A surface that mixes charged side chains with proline and leucine sets a binder a chemical problem: it must cover the nonpolar patches while finding partners for the polar groups it takes away from water. The target here is the protein component of ribonuclease P, and the binder is a nanobody. Every structure below is computed, and every effect on binding is a prediction rather than a measurement.

Target sequence: MLPAPHRLRDAGQYRAVLRNRRSGRAGGSLLVVQMIDADASGLAHPERVGPRVGFVVSKAVGNAVVRSRTKRVLRHLVRDELPRLDPSLDIVVRANPAIAGAGTDAVRAELQRMLTKAHKRIRTDDGVPRETASAGAER

Starting nanobody: QVQLQESGGGLVQPGGSLRLSCAASGFTSSIRAMRWYRQAPGEEREFVAFISDLADLINYADSVKGRFTISRDNGKNTLYLQMNSLKPEDTAVYFCVAQLGVDTQSWGQGTQVTVSS

A model of the two together, with the target as the first chain:
């Protein structure tokens, strides 16, 4: 279960991620990750304590039991990733139908890859994608 | 348990450079990400830079982009902040922070950076 301060709570928060032209988006066969830097101005947000995540699991994934299990698995896996995520991020994770038949290790591996790819694809105010830090390239 | 110690602060003229270091000790394998924060007198603490444990996720505050570079050594026990083109508004105590869990952090004691003529 994600702690309450780390959950997207309402449709407005979901739309702020999903409809933002500067969002970073990456997907594979099991899931799609889309995210924004919600603190683009750098100003303090007294209500924000870290990254926030919402989930989209449509009826195409399965019946109510399958969708509930899928959400539970995704919440668990995302909770494991929260400590390594940028605190200013708002993130939506969308399940693709194939996730219903996937093992947890496969979902975890794809989630990790998609989080990294989506983060690198977040665009700045002037439309330039984020870049990997120079630490690895220079060392 | 993780302990952090910052160093490399000091007095520098505008336009100058400093390199901050943060040495981590203890259970450093538990570190999932590291950050730099800063706090000027009478102000709230401000995010500066972020790097994940695999260095695949990196971000900067808009006020320091292009001037500051976060990095770490191959052993992942030392975090750095290269600070170029320093301005008086960069004057603050700089804190190193290790993220260990969702809401669990370890903080250094801070190192003073002063940018003045």
């Amino acid at each position: 279960m994600l702690p309450a301060p780390h959950r997207l709570r309402d449709a407005g928060q979901y739309r702020a991620v999903l409809r933002n032209r500067r969002s970073g988006r990456a997907g594979g066969s099991l899931l799609v990750v889309q995210m924004i830097d919600a603190d683009a101005s750098g100003l303090a947000h007294p209500e924000r304590v870290g990254p926030r995540v919402g989930f989209v699991v449509s009826k195409a994934v399965g019946n109510a039991v399958v969708r509930s299990r899928t959400k539970r698995v995704l919440r668990h896996l995302v909770r494991d990733e929260l400590p390594r995520l940028d605190p200013s991020l708002d993130i939506v994770v969308r399940a693709n139908p194939a996730i219903a038949g996937a093992g947890t290790d496969a979902v975890r591996a794809e989630l990790q890859r998609m989080l990294t790819k989506a983060h690198k694809r977040i665009r700045t105010d002037d439309g330039v994608p984020r870049e990997t830090a120079s630490a690895g390239a220079e060392r | 348990q993780v302990q952090l110690q910052e160093s490399g602060g000091g007095l520098v003229q505008p336009g100058g450079s400093l390199r901050l270091s943060c040495a981590a000790s203890g259970f450093t394998s538990s570190i999932r990400a590291m950050r730099w924060y800063r706090q000027a007198p009478g102000e709230e603490r401000e995010f500066v830079a972020f790097i994940s444990d695999l260095a695949d996720l990196i971000n900067y505050a808009d006020s320091v982009k292009g001037r500051f570079t976060i990095s770490r050594d191959n052993g992942k026990n030392t975090l750095y902040l290269q600070m170029n083109s320093l301005k008086p508004e960069d004057t603050a105590v700089y804190f190193c922070v290790a993220q260990l869990g969702v809401d669990t952090q370890s903080w250094g004691q801070g190192t003073q950076v002063t940018v003045s003529s």

Residues are numbered sequentially along each chain, not by an antibody scheme. The nanobody's binding loops, CDR1, CDR2 and CDR3, meet the target around the helical residues Pro83 and Arg84 and the loop that follows, with further contacts at the target's His6, Thr116 and His119. All edits are to the nanobody. Each trial is compared with the baseline, the best design so far, and its edits are kept only if it takes over that role.

Trial 1 puts threonine in place of Asp56 and asparagine in place of Gly101, and is predicted to bind far more weakly. In the baseline, Asp56 of CDR2 forms a salt bridge with the target's Arg84 and a hydrogen bond to its Thr116, while Gly101 of CDR3 only grazes its Pro83. Neutral threonine cannot form that salt bridge, but with no reliable pose and two edits, the cause stays open.

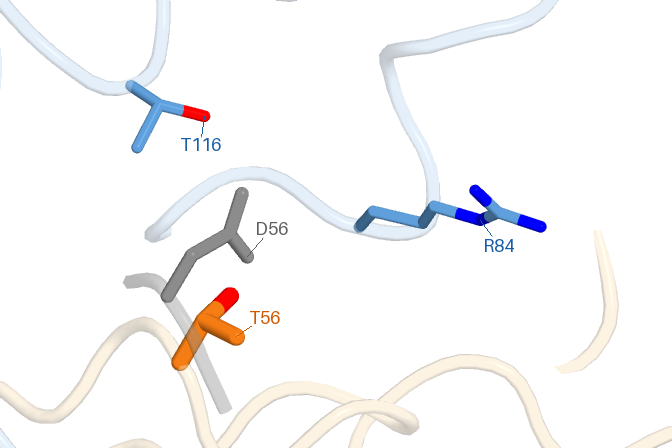
Threonine in place of Asp56 near the target's Arg84 and Thr116, with the old side chain gray, the new one orange and target residues blue. In every panel, a dashed line is a polar contact in that particular model; the text counts only contacts that most of the models share.

Trial 2, with tyrosine in place of Arg32 and arginine in place of Ser52, gives a large predicted loss. Arg32 of CDR1 hydrogen-bonds to the backbone of the target's Asp80 and rests against its Pro83 and Arg84. Ser52 of CDR2 lies at the edge of that same arginine, so a long cation there might crowd or repel it. The variant has no dependable pose to check this against.

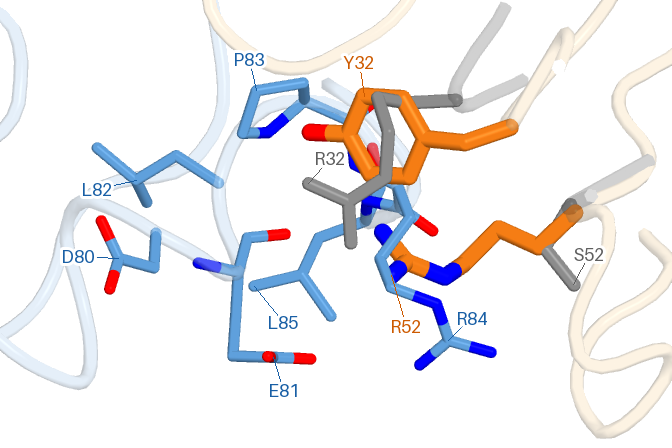
Tyrosine in place of Arg32 and arginine in place of Ser52, overlaid on the baseline pose beside target residues Asp80 to Leu85.

Trial 3 puts tyrosine in place of Ser52 and methionine in place of Val102, and is much less likely to bind, by the model. Val102 of CDR3 nestles against the target's His6, Leu82 and Pro83. Both replacements need more room, which may be lacking, though the model settles on no clear pose.

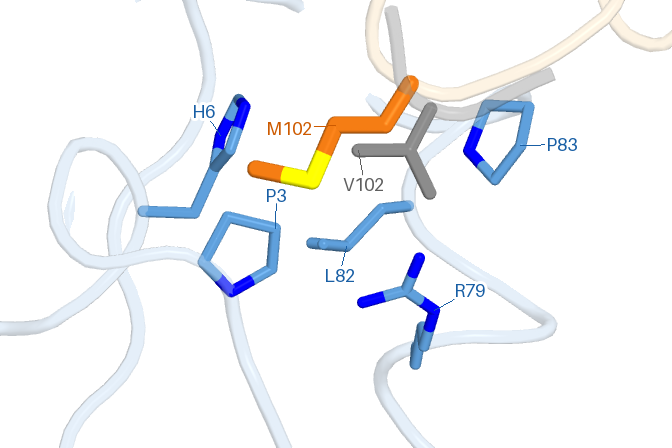
Methionine in place of Val102, overlaid on the baseline pose near the target's His6, Leu82 and Pro83.

Trial 4, with tyrosine in place of Leu54 and aspartate in place of Leu57, both in CDR2, underperforms heavily in silico. Leu54 hardly meets the target, but Leu57 lies against its Arg84, Leu85, Thr116 and His119. Burying a short carboxylate there could be costly. Again the pose is uncertain, and the edits cannot be separated.

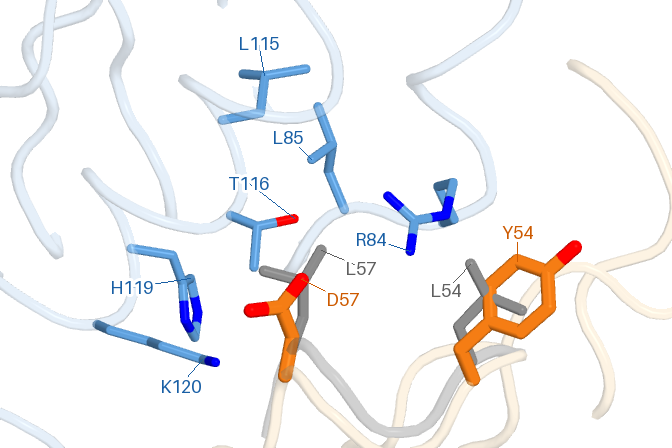
Aspartate in place of Leu57 and tyrosine in place of Leu54, overlaid on the baseline pose near the target's Arg84, Leu85, Thr116 and His119.

Trial 5 puts lysine in place of Arg32 and arginine in place of Leu57, and predicted binding is about unchanged. In a shifted pose, Lys32 retains only the contact with the target's Pro83. Arg57 lies along the target's Leu85, forms a salt bridge with its Glu81, and hydrogen-bonds to its Thr116 and Arg84 backbone. These gains may offset the losses at position 32 and the like charge of the target's Arg84 nearby. The baseline stays.

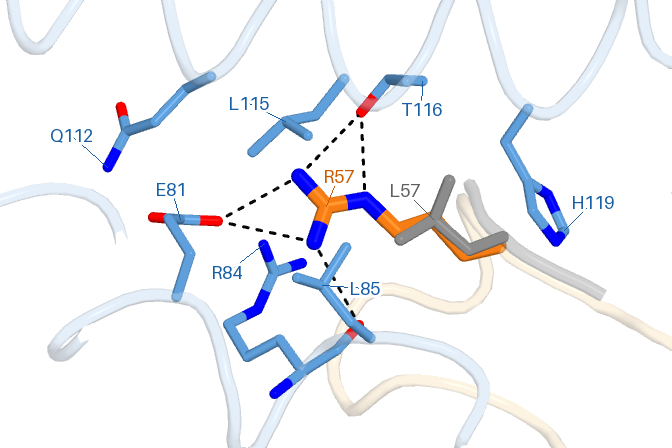
Arginine in place of Leu57, with the target's Glu81, Arg84, Leu85 and Thr116.

Trial 6, serine in place of Arg32 alone, is predicted to bind worse. Serine hydrogen-bonds to the backbone of the target's Pro83 but no longer reaches its Asp80 or Arg84. The pose shifts, and the binder's Leu57 leaves the target's Arg84 and Leu85. Arginine's reach seems to be worth the cost of sitting near another positive charge.

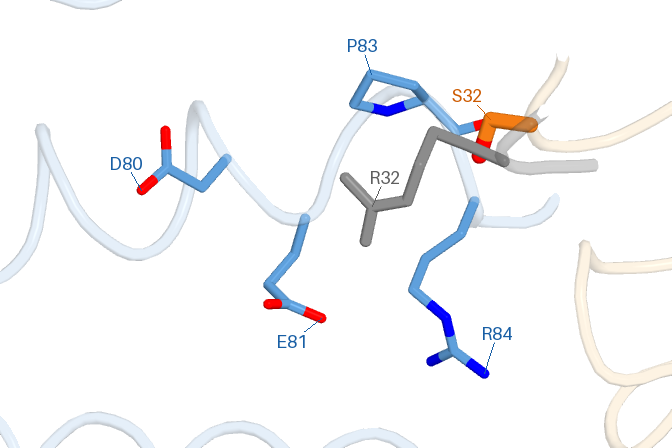
Serine in place of Arg32, with the target's Asp80, Pro83 and Arg84.

Trial 7, arginine in place of Leu54, is predicted to bind more tightly and becomes the baseline. Leucine only brushed the target's Arg84, and arginine makes no lasting contact. Elsewhere, the binder's Ala33 gains a backbone hydrogen bond with the target's Pro83, and its Asp53 settles against the target's Arg84, while its Asp56 and Leu57 lose some packing. An exposed position may suit a polar residue, but the contacts do not clearly explain the gain.

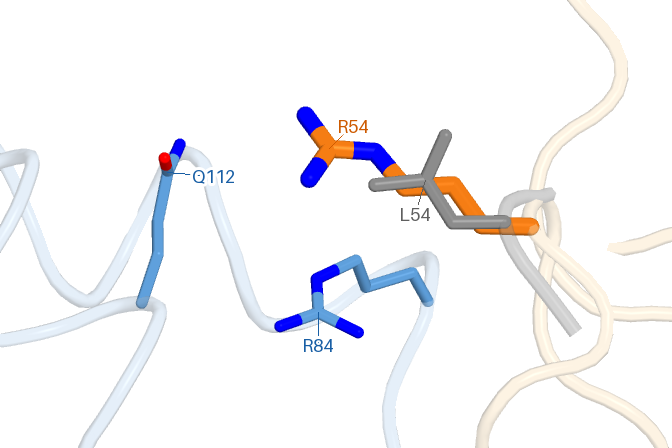
Arginine in place of Leu54, with the target's Arg84 and Gln112.

Trial 8 puts isoleucine in place of Leu57 and asparagine in place of Gly101, for a large predicted loss. Isoleucine keeps leucine's contacts with the target's Thr116 and His119, and asparagine, like glycine, just skims its Pro83. The binder's Asp103 loses its hydrogen bond to the target's His6, which hints at a disturbed CDR3 but hardly explains so steep a drop.

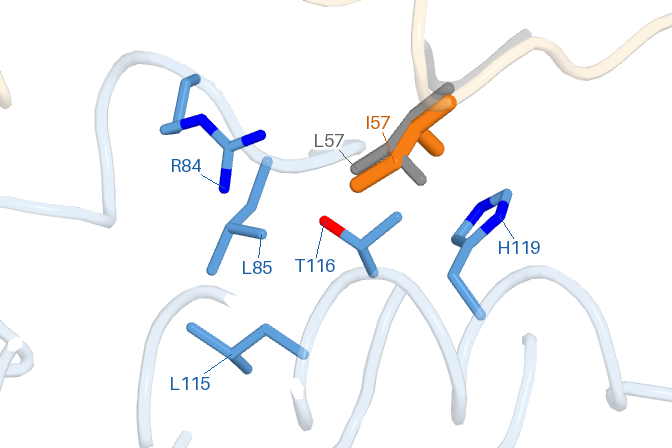
Isoleucine in place of Leu57, with the target's Leu85, Thr116 and His119.

Trial 9, tyrosine in place of Arg32 alone, is less likely to bind, by the model. The ring preserves the packing on the target's Pro83 and Arg84 and removes a charge repulsion. However, the binder's Asp56 loses its salt bridge to that arginine, and new contacts with the target's Lys120 and Ala133 apparently do not compensate.

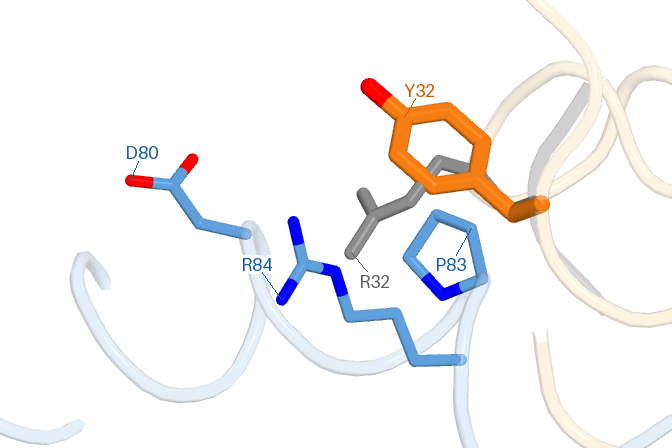
Tyrosine in place of Arg32, with the target's Asp80, Pro83 and Arg84.

Trial 10, with valine in place of Phe50 and tryptophan in place of Asp103, is predicted to bind far worse. Phe50 of CDR2 covered the target's Arg84 through Pro87, and Asp103 bonded to its His6. The nanobody now docks differently, with Val50 on the target's Asp39 and Ala40, and Trp103 against its Arg84, Leu85 and Thr116 and hydrogen-bonded to its Glu81. Plentiful new contacts need not make a better pose.

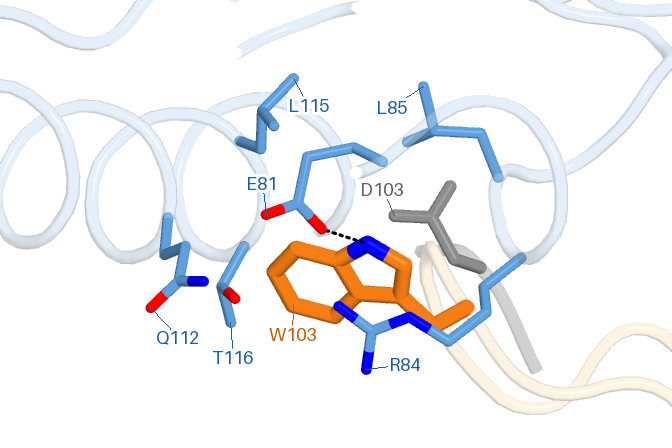
Tryptophan in place of Asp103 near the target's Glu81, Arg84, Leu85 and Thr116, with the old binder overlaid on the new pose.

Trial 11 puts valine in place of Phe50 and threonine in place of Ser52, and underperforms by a wide margin in silico. No trustworthy pose emerges. Valine probably cannot cover the target's loop as the phenyl ring does, although that edit is never tested alone.

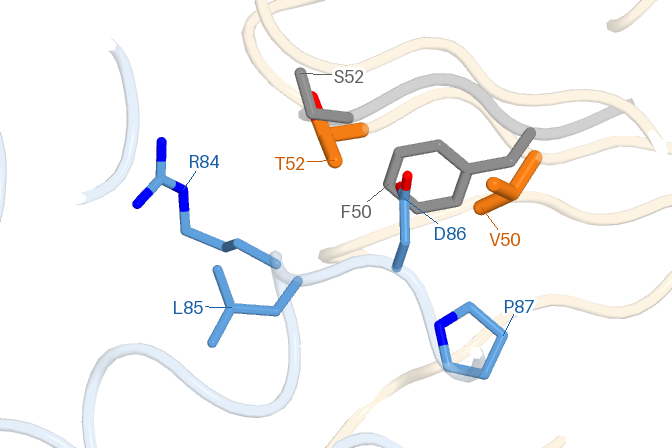
Valine in place of Phe50 and threonine in place of Ser52, with target residues Arg84 to Pro87.

Trial 12, with methionine in place of Leu57 and aspartate in place of Gly101, outperforms the baseline in silico and replaces it. Flexible methionine keeps the contacts with the target's Thr116 and His119 and also reaches its Leu85, while the binder's Asp56 packs against that threonine again. Asp101 scarcely meets the target's Pro83. The better packing is a plausible cause, but the credit belongs to the pair.

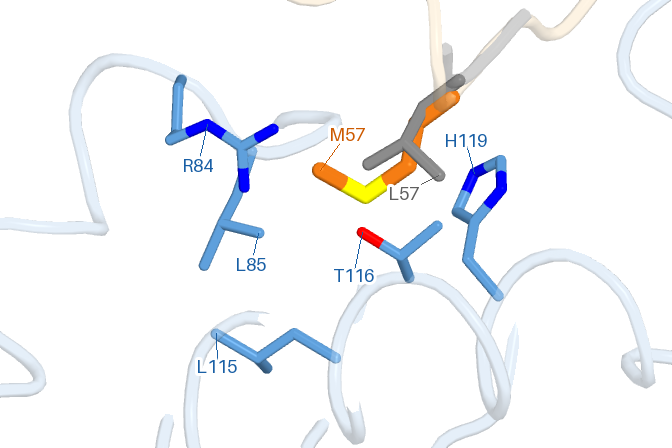
Methionine in place of Leu57, with the target's Leu85, Thr116 and His119.

Trial 13 puts tyrosine in place of Arg32 and glycine in place of Asp101, and is predicted to bind much more weakly. Tyrosine lacks the hydrogen bond that arginine makes to the target's Asp80 backbone. The binder's Asp56 again loses its salt bridge, and its Met57 leaves the target's Thr116. The drop exceeds that in trial 9, so Asp101 may help indirectly, though the baselines differ.

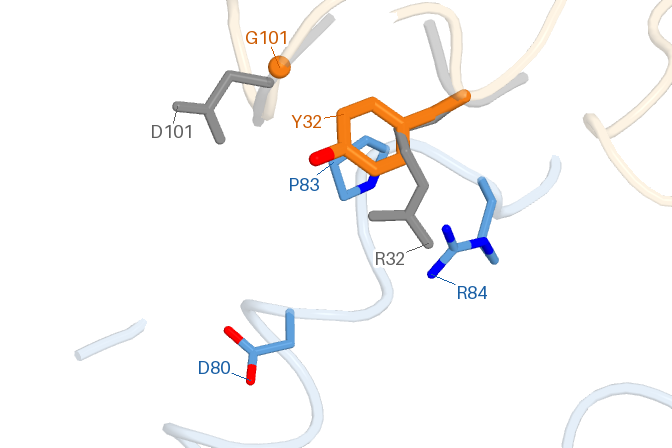
Tyrosine in place of Arg32 and glycine in place of Asp101, with the target's Asp80, Pro83 and Arg84.

Trial 14, with lysine in place of Arg32 and glycine in place of Asp101, gives a predicted loss. Lysine keeps the charge and the packing on the target's Pro83 and Arg84, yet the same Asp80 hydrogen bond and the same contacts of the binder's Asp56 and Met57 disappear. The loss is smaller than in trial 13, suggesting that lysine stands in for arginine better than tyrosine does.

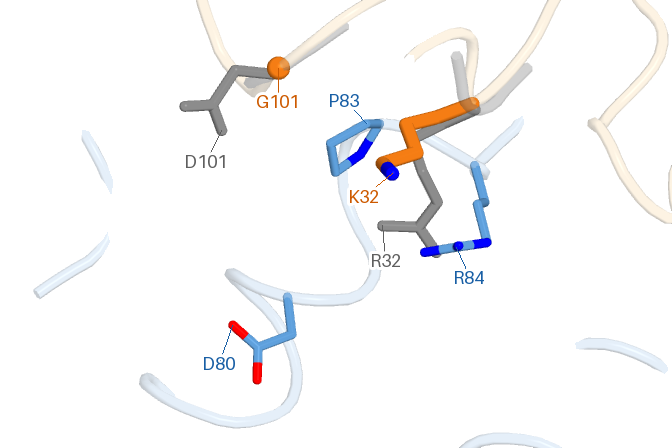
Lysine in place of Arg32 and glycine in place of Asp101, with the target's Asp80, Pro83 and Arg84.

Trial 15 puts tryptophan in place of Arg32 and isoleucine in place of Val102, and is far less likely to bind, by the model. Tryptophan finds no stable contact. Isoleucine touches the target's Pro3 and Leu82 but gives up valine's contacts with its His6, Arg79 and Pro83, and the binder's Asp103 loses its hydrogen bond. Both loops seem to loosen their hold.

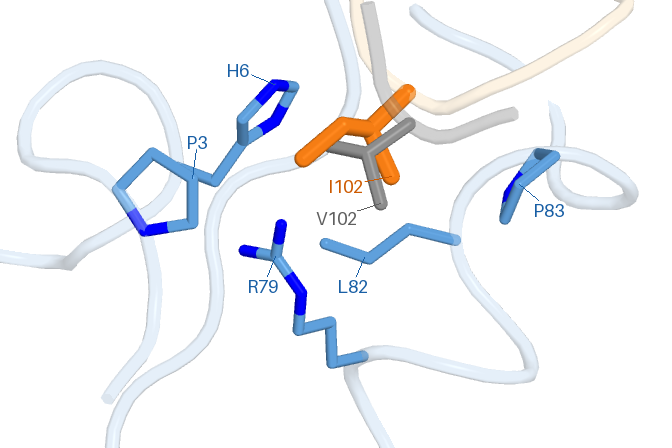
Isoleucine in place of Val102, with the target's Pro3, His6, Arg79, Leu82 and Pro83.

Trial 16, with serine in place of Ala33 and asparagine in place of Ser52, is predicted to bind better and becomes the baseline. Ser33 hydrogen-bonds to the backbone of the target's Pro83, which alanine did through its main chain. Asn52 now packs against the target's Arg84 and bonds to its backbone. As the pose shifts, the binder's Arg54 forms a salt bridge with the target's Glu81, and its Met57 trades the target's Thr116 for Asp86 and Leu89. These gains appear to outweigh losing the binder's Arg32 hydrogen bond and Asp56 salt bridge, so neither is indispensable.

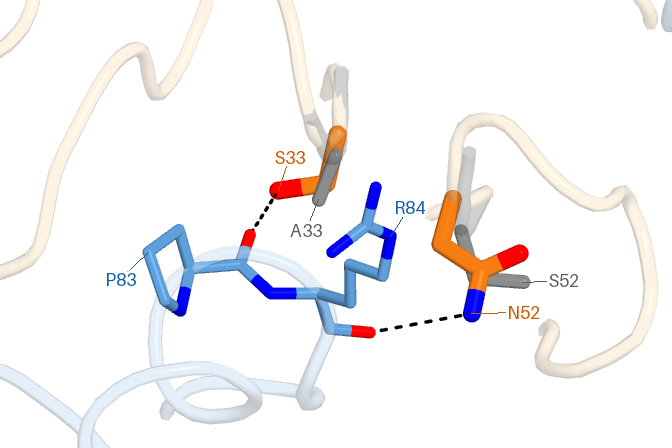
Serine in place of Ala33 and asparagine in place of Ser52, with the target's Pro83 and Arg84.

Trial 17, methionine in place of Ala55 in CDR2, leaves predicted binding essentially the same. Alanine only brushes the target's Ala135, and methionine finds no steady partner, so the extra bulk seems to add nothing. Alanine stays.

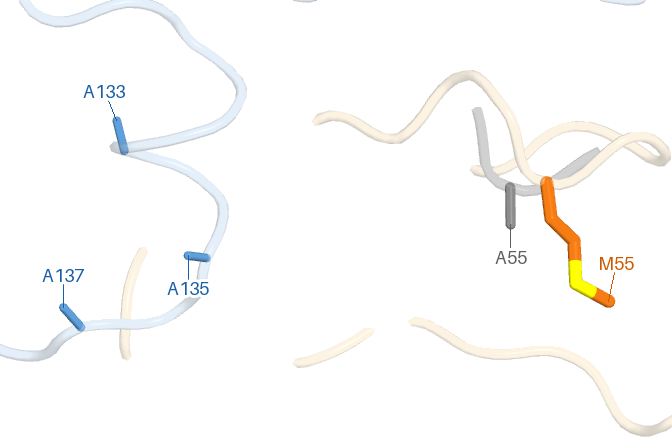
Methionine in place of Ala55, with the target's Ala133, Ala135 and Ala137.

The best design is that of trial 16, carrying Ser33, Asn52, Arg54, Met57 and Asp101. It has a confidently modelled interface and is predicted to bind far better than the starting nanobody.

Final nanobody: QVQLQESGGGLVQPGGSLRLSCAASGFTSSIRSMRWYRQAPGEEREFVAFINDRADMINYADSVKGRFTISRDNGKNTLYLQMNSLKPEDTAVYFCVAQLDVDTQSWGQGTQVTVSS

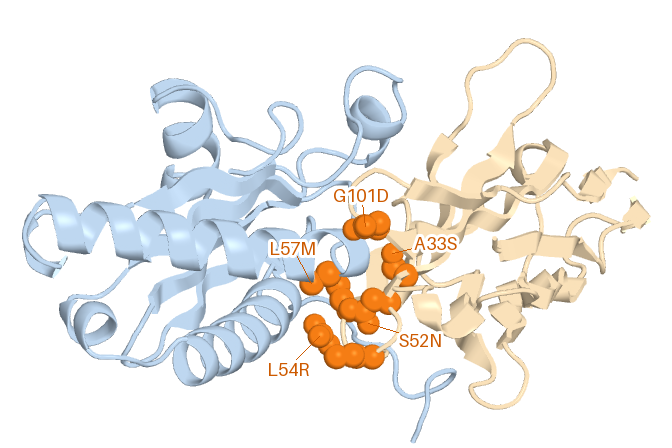
The final complex, with the target pale blue, the binder pale orange and side chains that differ from the start as orange spheres.

The predictions favor a binder that grips the target from Pro83 to Pro87. Around the target's Pro83 and Arg84, they favor arginine at binder position 32, small polar side chains at 33 and 52 that bond to the backbone, and aspartate at 53 to pair with the target's arginine. Along the adjoining loop, they favor an aromatic ring at 50 and flexible methionine at 57. At the edges, the binder's Arg54 pairs with the target's Glu81, its Asp56 bonds to the target's Thr116, and its Asn59, never edited, bonds to the target's Asp37, Asp86 and Arg130. In CDR3, compact Val102 and polar Asp103 hold the region around the target's His6, with aspartate retained at 101.

The predictions disfavor serine or tyrosine at binder position 32. Less certainly, since these came only in paired edits, they argue against tryptophan at 32 or 103, valine at 50, bulky or branched residues at 52, threonine at 56, aspartate or isoleucine at 57, asparagine at 101 and anything larger than valine at 102.